Tuning a nanobody against an Azohydromonas Hpt domain

Target, an Hpt domain-containing protein from Azohydromonas: MTRPDDRVPDAPPPAAGASAALLPVLDAASVQRLRELDPDGRNGLIARILDTFVESLVRHAREFAQARAAGDHDALRRVAHTLKSSSASVGALDLSRTCADVERRVREGDVAALDAPLDLLAAHLQRLLVLAGRAAADSR

Starting nanobody: QVQLQESGGGLVQPGGSLRLSCAASGSISSVAGMGWYRQPPGKQREWVATITFTGGTEYADSVKGRFAISRDNAKNTVYLQMNDLKPEDTAVYYCNAFGGRRHSWGQGTQVTVSS

The predicted pose of the binder on its target:
Amino acid sequence: MTRPDDRVPDAPPPAAGASAALLPVLDAASVQRLRELDPDGRNGLIARILDTFVESLVRHAREFAQARAAGDHDALRRVAHTLKSSSASVGALDLSRTCADVERRVREGDVAALDAPLDLLAAHLQRLLVLAGRAAADSR
Amino acid sequence: QVQLQESGGGLVQPGGSLRLSCAASGSISSVAGMGWYRQPPGKQREWVATITFTGGTEYADSVKGRFAISRDNAKNTVYLQMNDLKPEDTAVYYCNAFGGRRHSWGQGTQVTVSS
């Protein structure tokens, strides 16, 4: 009886599944600018940029949830500030715009109606995390 | 890293139900999400369902309404509840955990749907 893992995939492909699943939902112009930094793809730059972005998403989604549960508006502003920039650079523009709105509202003291913008931010984070979690079993 | 072990597979009649479990060792809370994949006989592994750290879920069209993914953080375990099983659901089911560049895979558990 052959063991199920005779072809053991000791190392999954470097970030291929996670980063590839994000590309279709990113802004095409933003992705094109990233492709121009590694024109033939030999350095794997886009995959590394997107993997770094996903690692940032995971960390900041935790910080966001903690700040929201604590009602900590300054922490929400700080997380939104960081996510605004990182999401814009990779073309996750819906998340970036929502983060900008949260940051602006907290900065201006307009905090009485934050629940709707925070729900929208959470939904964008969740969508990106789900896409990033689809592994490269069928990618390449 | 995260180590994953699937269980709960077996032989079941069409229309039946099974619940798969994926026990994780290490820090399950440090991953972006976990998912289930399956490899039918003679076919490539295909995505089935994902659950994110925030609790969001997504399913392949072929299993929507029949399968439910869930998480129990106290037990570091992810479940796949499979209802209304069909012969085409026959496959080895794999658990996956993902965060950034890191993917962890389980060894798989066999599900066979047959009369």

The site spans two helical stretches of the target, Val54 to Ala65 and Gln126 to Gly133, and the tail from Arg134 to Arg140. Numbering is sequential along each chain, without an antibody scheme. All structures and effects come from computer prediction, and none is confirmed by experiment. Each round changes residues in the incumbent, the best binder so far.

Round 1. Do Phe53 to Leu in CDR2 and Phe98 to Leu in CDR3 make the binder stick better? Result: No, predicted binding is far worse. Phe53 originally rests on the target's Ala61, Arg62 and Leu129, and Phe98 on its Val54, Ala132 and Gly133. The variant has no reliable pose. Leucine may not fill the space of a ring, but neither change can be singled out.

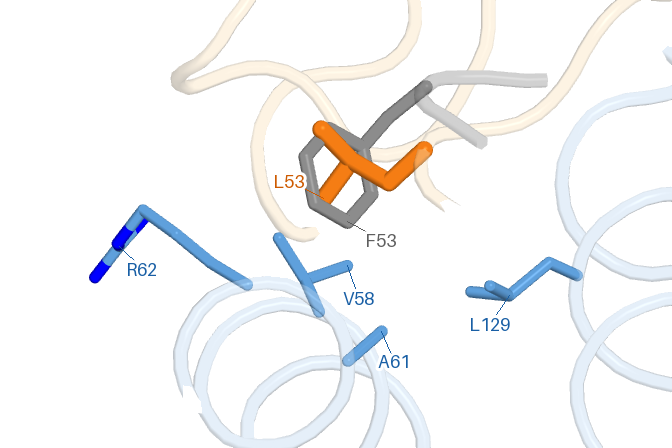
Phe53 to Leu beside target Val58, Ala61, Arg62 and Leu129, with the old side chain gray, the new one orange and target residues blue. Dashes in these pictures mark polar contacts in a single prediction; the text follows the consensus of the predictions, so the two can differ.

Round 2. How do Ala32 to Phe in CDR1 and Phe98 to Ile alter the interaction? Result: The modelled interaction is greatly diminished. Again no trustworthy pose emerges. A ring may be too bulky where Ala32 meets the target's Val58, or isoleucine may fit Phe98's patch poorly.

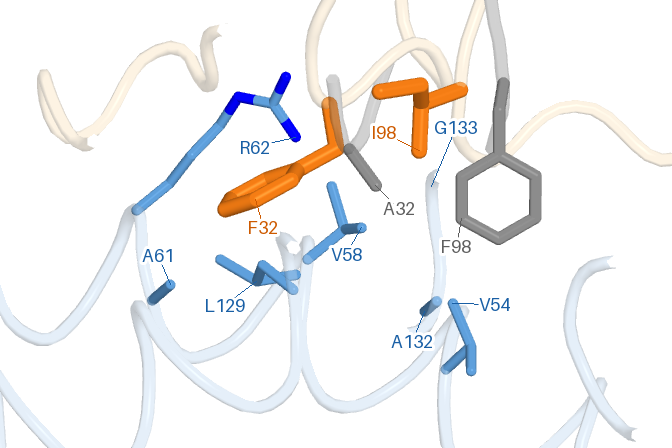
Ala32 to Phe and Phe98 to Ile, laid onto the earlier pose, with target Val54, Val58, Ala132 and Gly133.

Round 3. Would Gly99 to Thr, in CDR3, bind better or worse than the incumbent? Result: Better, by prediction, and it becomes the incumbent. Neither residue steadily touches the target. The binder's Arg101 moves from target Asp51 to Glu55 and His103 settles on target Gly133, while Tyr37 leaves target Ala137 and Gly56 loses its hydrogen bond to target Gln126. Threonine, less flexible than glycine, may help by shaping the loop.

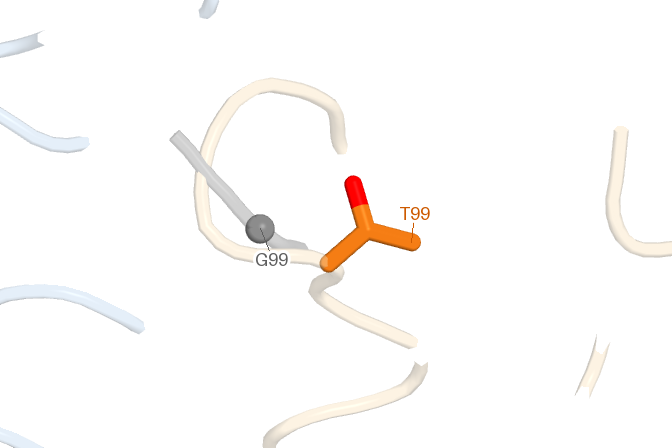
Gly99 to Thr, with no target residue close enough to draw.

Round 4. Does Asn96 to Val, at the base of CDR3, make a weaker binder? Result: Yes, a much weaker one is predicted. Asparagine only grazes the target's Gly133, and valine makes no lasting contact. The binder's Tyr37 regains target Ala137, but Phe98 loses target Val54 and His103 loses target Ala135. Asn96 may therefore support the loop's placement.

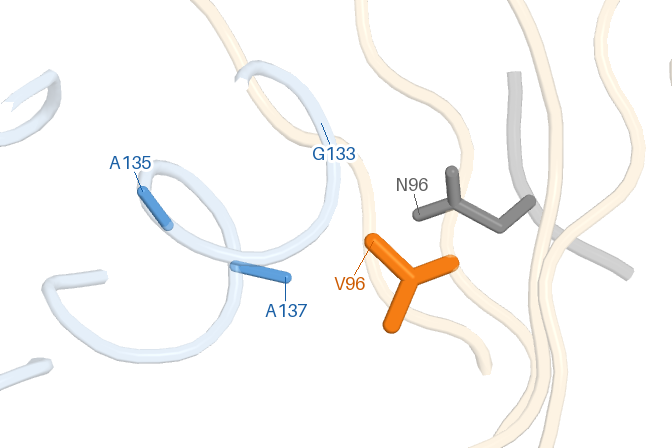
Asn96 to Val near target Gly133, Ala135 and Ala137.

Round 5. True or false: Gly100 to Phe, in CDR3, strengthens binding. Result: False; computed binding gets weaker. Glycine lightly brushes the target's Asp51, Val54, Glu55 and Val58. The ring lies against Glu55 and Val58, but the binder shifts and its Arg101 loses Glu55. The added bulk seems to displace more than it contributes.

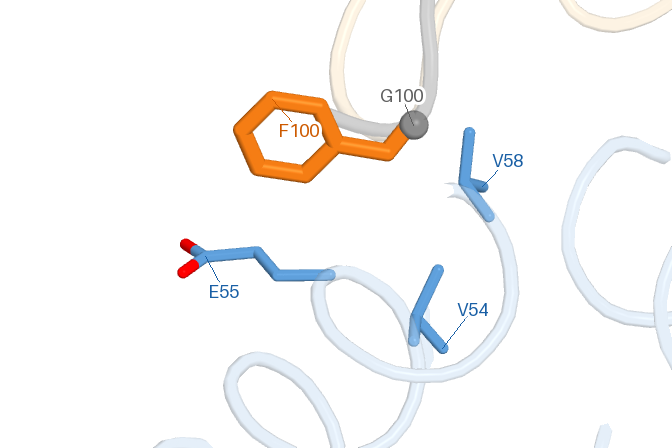
Gly100 to Phe with target Val54, Glu55 and Val58.

Round 6. Do Asn96 to Gly and Phe98 to Gln improve the binder's grip? Result: No, they make predicted binding much worse. Glycine loses the light touch on target Gly133, and polar glutamine only skims the nonpolar patch the ring covered. The pose moves, and the binder's Tyr37 and His103 release target Ala135. A new salt bridge from binder Arg101 to target Asp51 evidently cannot compensate.

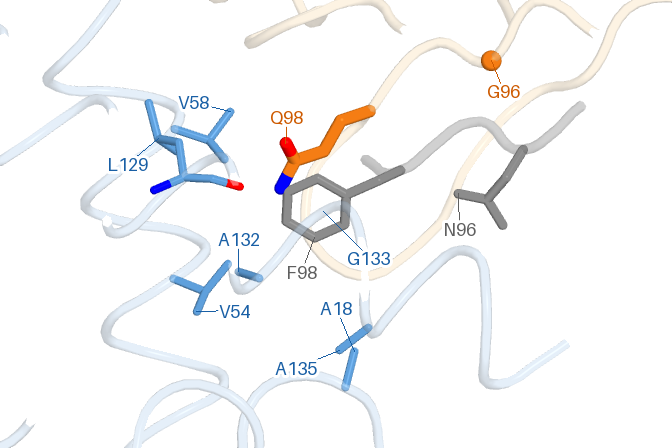
Asn96 to Gly and Phe98 to Gln with target Val54, Ala132, Gly133 and Ala135.

Round 7. What does Arg102 to Val, in CDR3, do to the interaction? Result: It leaves the modelled strength about unaltered, and the incumbent stays. Neither side chain holds onto the target, which may explain the tolerance. The binder's Arg101 picks up target Asp51, while Phe98 slips off target Val54 and Ala132.

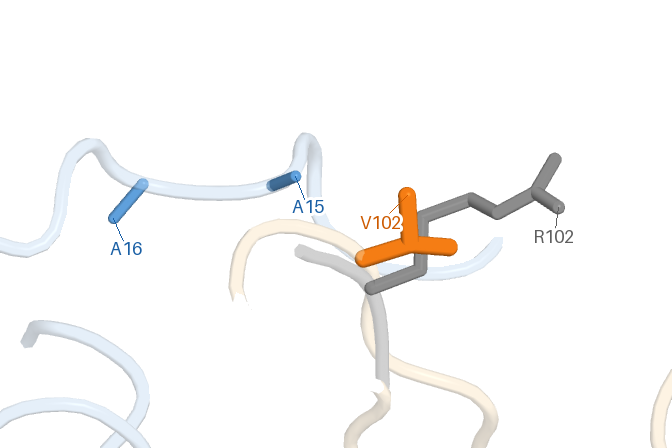
Arg102 to Val near target Ala15 and Ala16.

Round 8. Would Thr52 to Ala in CDR2, with Arg102 to Trp, bind better or worse? Result: Worse than the incumbent, as computed. Alanine, like threonine, only just reaches the target's Leu129 and Val130, and tryptophan merely brushes its Ala18. The pose shifts, and binder Gly56 regains its bond to target Gln126. These contacts do not explain the decline.

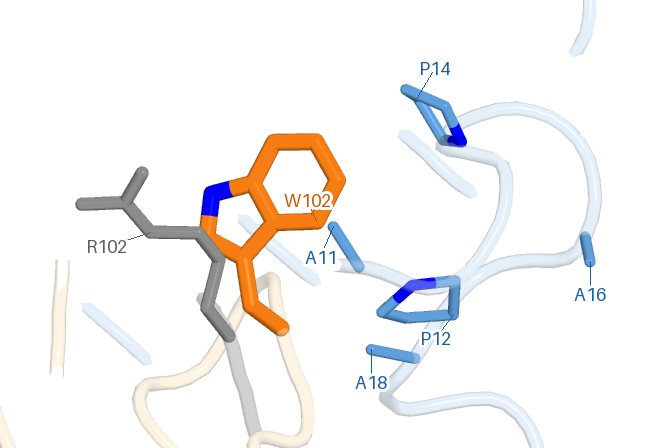
Arg102 to Trp near target Pro12, Pro14, Ala16 and Ala18.

Round 9. Might Phe98 to Asn weaken the binder? Result: Yes, it is predicted to be weaker. Asparagine hydrogen-bonds to the backbone of target Ala132 and keeps Gly133, but gives up the ring's contacts with Ala18 and Val54. The binder repositions, gaining some contacts while its Val31, Ala32 and Arg101 lose target Arg62, Val58 and Glu55, respectively. A hydrogen bond appears a poor substitute for broad nonpolar coverage.

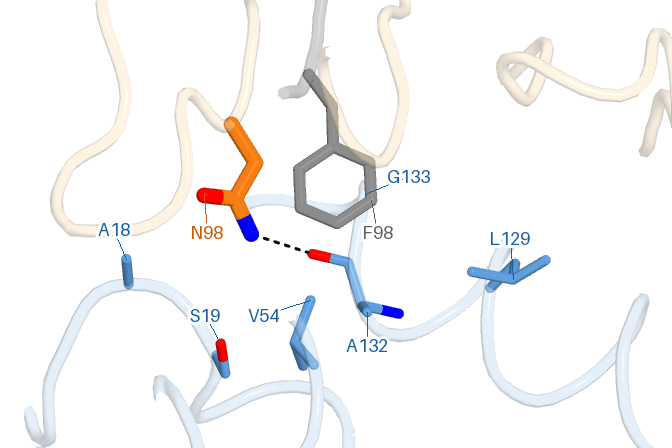
Phe98 to Asn with target Ala18, Val54, Ala132 and Gly133.

Round 10. True or false: Glu58 to Tyr in CDR2, with Asn96 to Asp, strengthens binding. Result: False; expected binding gets far weaker. Tyrosine rests on target Val130 as glutamate did, while aspartate has no steady contact. The shifted binder gains hydrogen bonds to target Gln126 and Gly133, but its Tyr37 and His103 lose target Ala135. Replacing Asn96 is a plausible cause, given round 4, though it is not isolated here.

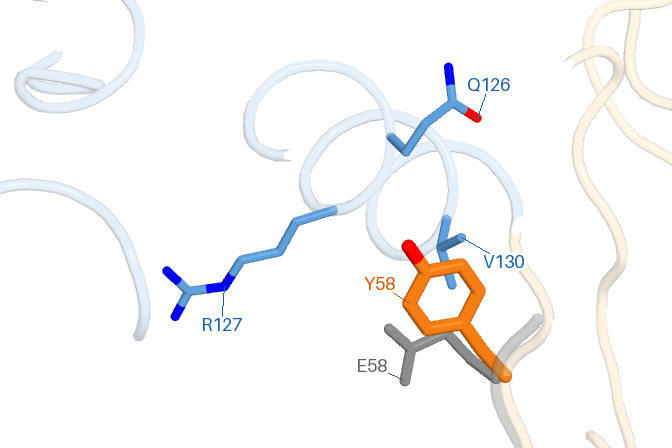
Glu58 to Tyr, with the old binder laid onto the new pose, near target Gln126, Arg127 and Val130.

Round 11. Does Phe53 to Leu alone make the binder stick better? Result: No, predicted binding stays roughly where it was, and the change is not kept. Leucine retains the target's Ala61 and Arg62 but loses Leu129, which the binder's Thr52 takes up. This points to Phe98 to Leu as the likelier trouble in round 1, although the incumbent has since changed.

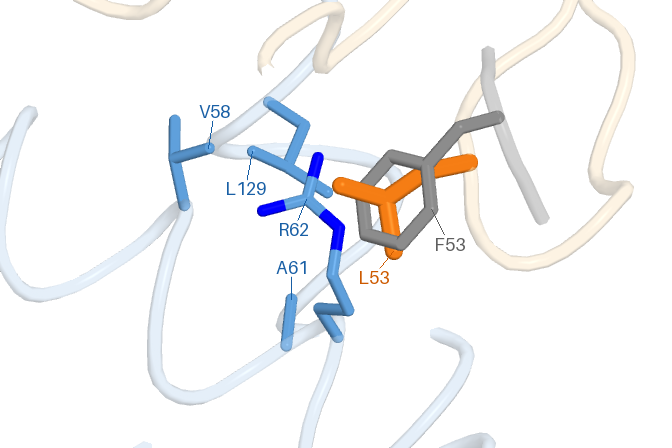
Phe53 to Leu with target Val58, Ala61, Arg62 and Leu129.

Round 12. How do Val31 to Ile in CDR1 and Thr52 to Leu affect the interaction? Result: The modelled interaction is enhanced, and both carry forward. Position 31 keeps its backbone hydrogen bond to target Arg62. Leu52 sits against the target's Gln126, Leu129 and Val130, where threonine made only glancing contact. Its longer nonpolar side chain plausibly fills a gap, but the credit belongs to the pair.

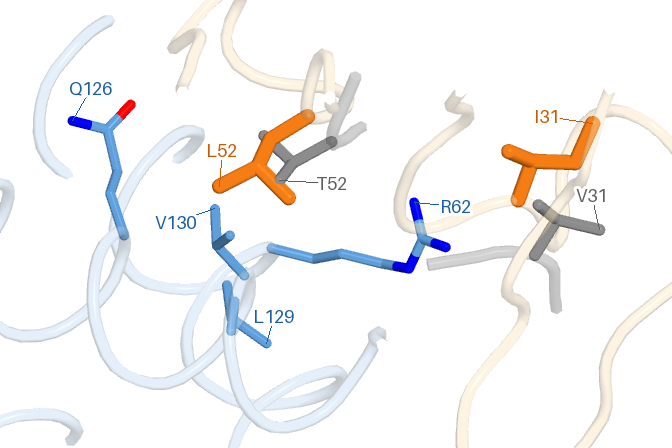
Val31 to Ile and Thr52 to Leu with target Arg62, Gln126, Leu129 and Val130.

Round 13. Would Ser29 to Met, in CDR1, bind better or worse? Result: Neither; the prediction is about the same, so serine stays. Both residues only graze the target's Arg62, and the longer side chain finds no new partner.

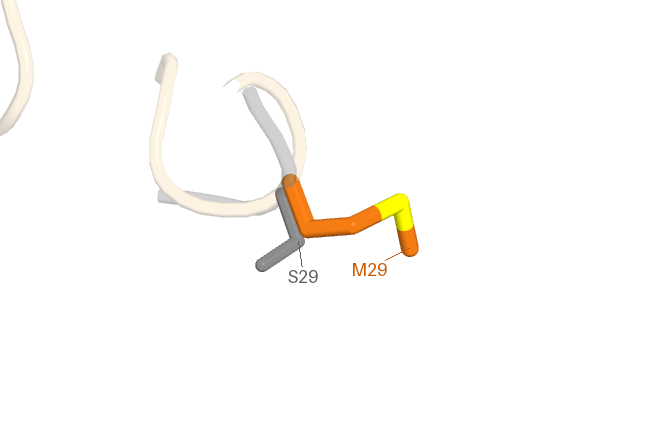
Ser29 to Met, with no target residue near enough to show.

Round 14. Does Gly33 to Leu, in CDR1, make a weaker binder? Result: Not weaker; it is predicted to be stronger and becomes the incumbent. Glycine has no steady contact, whereas leucine reaches the target's Leu129 and Gly133 as the pose adjusts. Target Gly133 has no side chain, which probably leaves room for leucine to nestle against the helix.

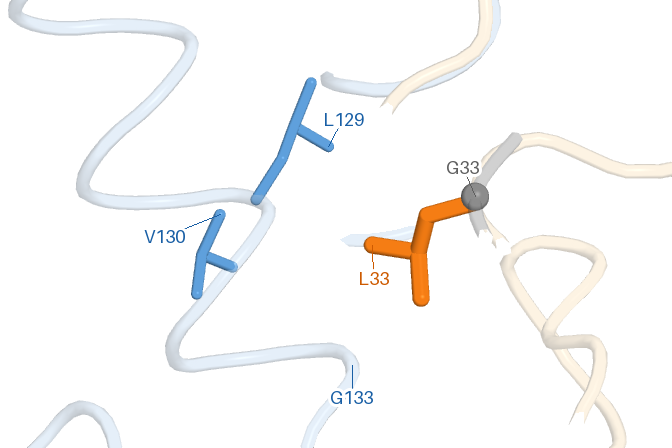
Gly33 to Leu with target Leu129, Val130 and Gly133.

Round 15. True or false: Thr54 to Asp in CDR2, with Arg102 to Ser, strengthens binding. Result: False; computed binding is essentially unchanged, and neither is kept. Both positions lack steady target contact before and after. The binder's Glu58 gains target Gln126, while Leu52 loses target Val130.

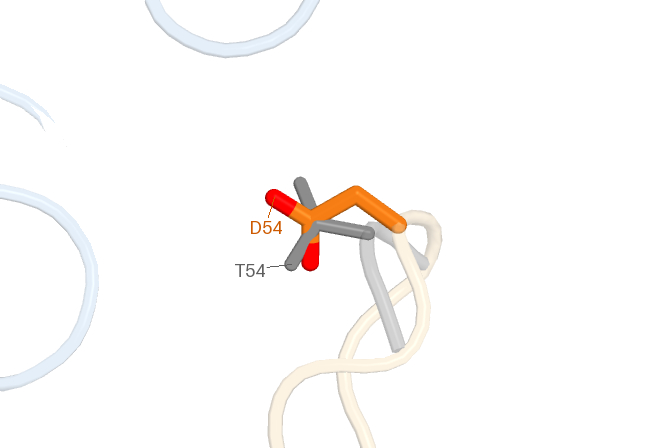
Thr54 to Asp, with no target residue within drawing distance.

The best design carries Val31 to Ile, Gly33 to Leu, Thr52 to Leu and Gly99 to Thr. It has a confidently modelled interface and is predicted to bind far better than the start.

Final nanobody: QVQLQESGGGLVQPGGSLRLSCAASGSISSIALMGWYRQPPGKQREWVATILFTGGTEYADSVKGRFAISRDNAKNTVYLQMNDLKPEDTAVYYCNAFTGRRHSWGQGTQVTVSS

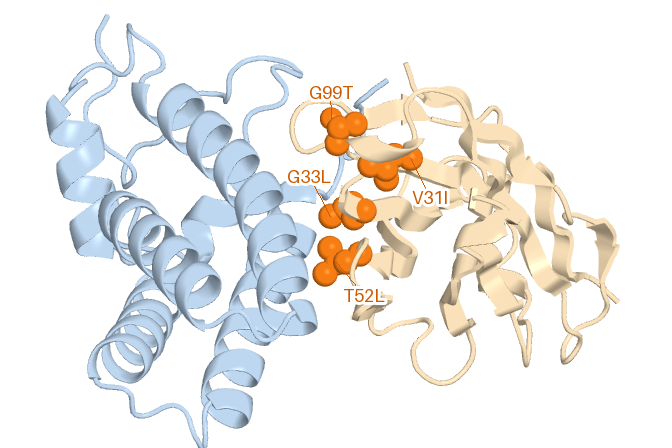
The final complex, with the target pale blue, the binder pale orange and side chains that differ from the start as orange spheres.

What does this target want? The predictions favor nonpolar coverage of its helices: binder Leu33 and Leu52 around target Leu129, Phe98 over target Val54, Ala132 and Gly133, and Phe or Leu at binder position 53 against target Ala61 and Arg62. Around that core, the CDR1 backbone hydrogen-bonds to target Arg62, binder Arg101 forms a salt bridge with target Glu55, and framework residues including Tyr37, Trp47 and Trp105 hold the target's tail.

Within CDR3, the predictions favor Asn96, Thr99 and Gly100, perhaps for the loop shape they allow. They argue against replacing Asn96, trading Phe98 for a polar side chain or putting a bulky ring at 100. Substitutions at binder positions 29, 54 and 102, which make little direct contact, offer no predicted gain.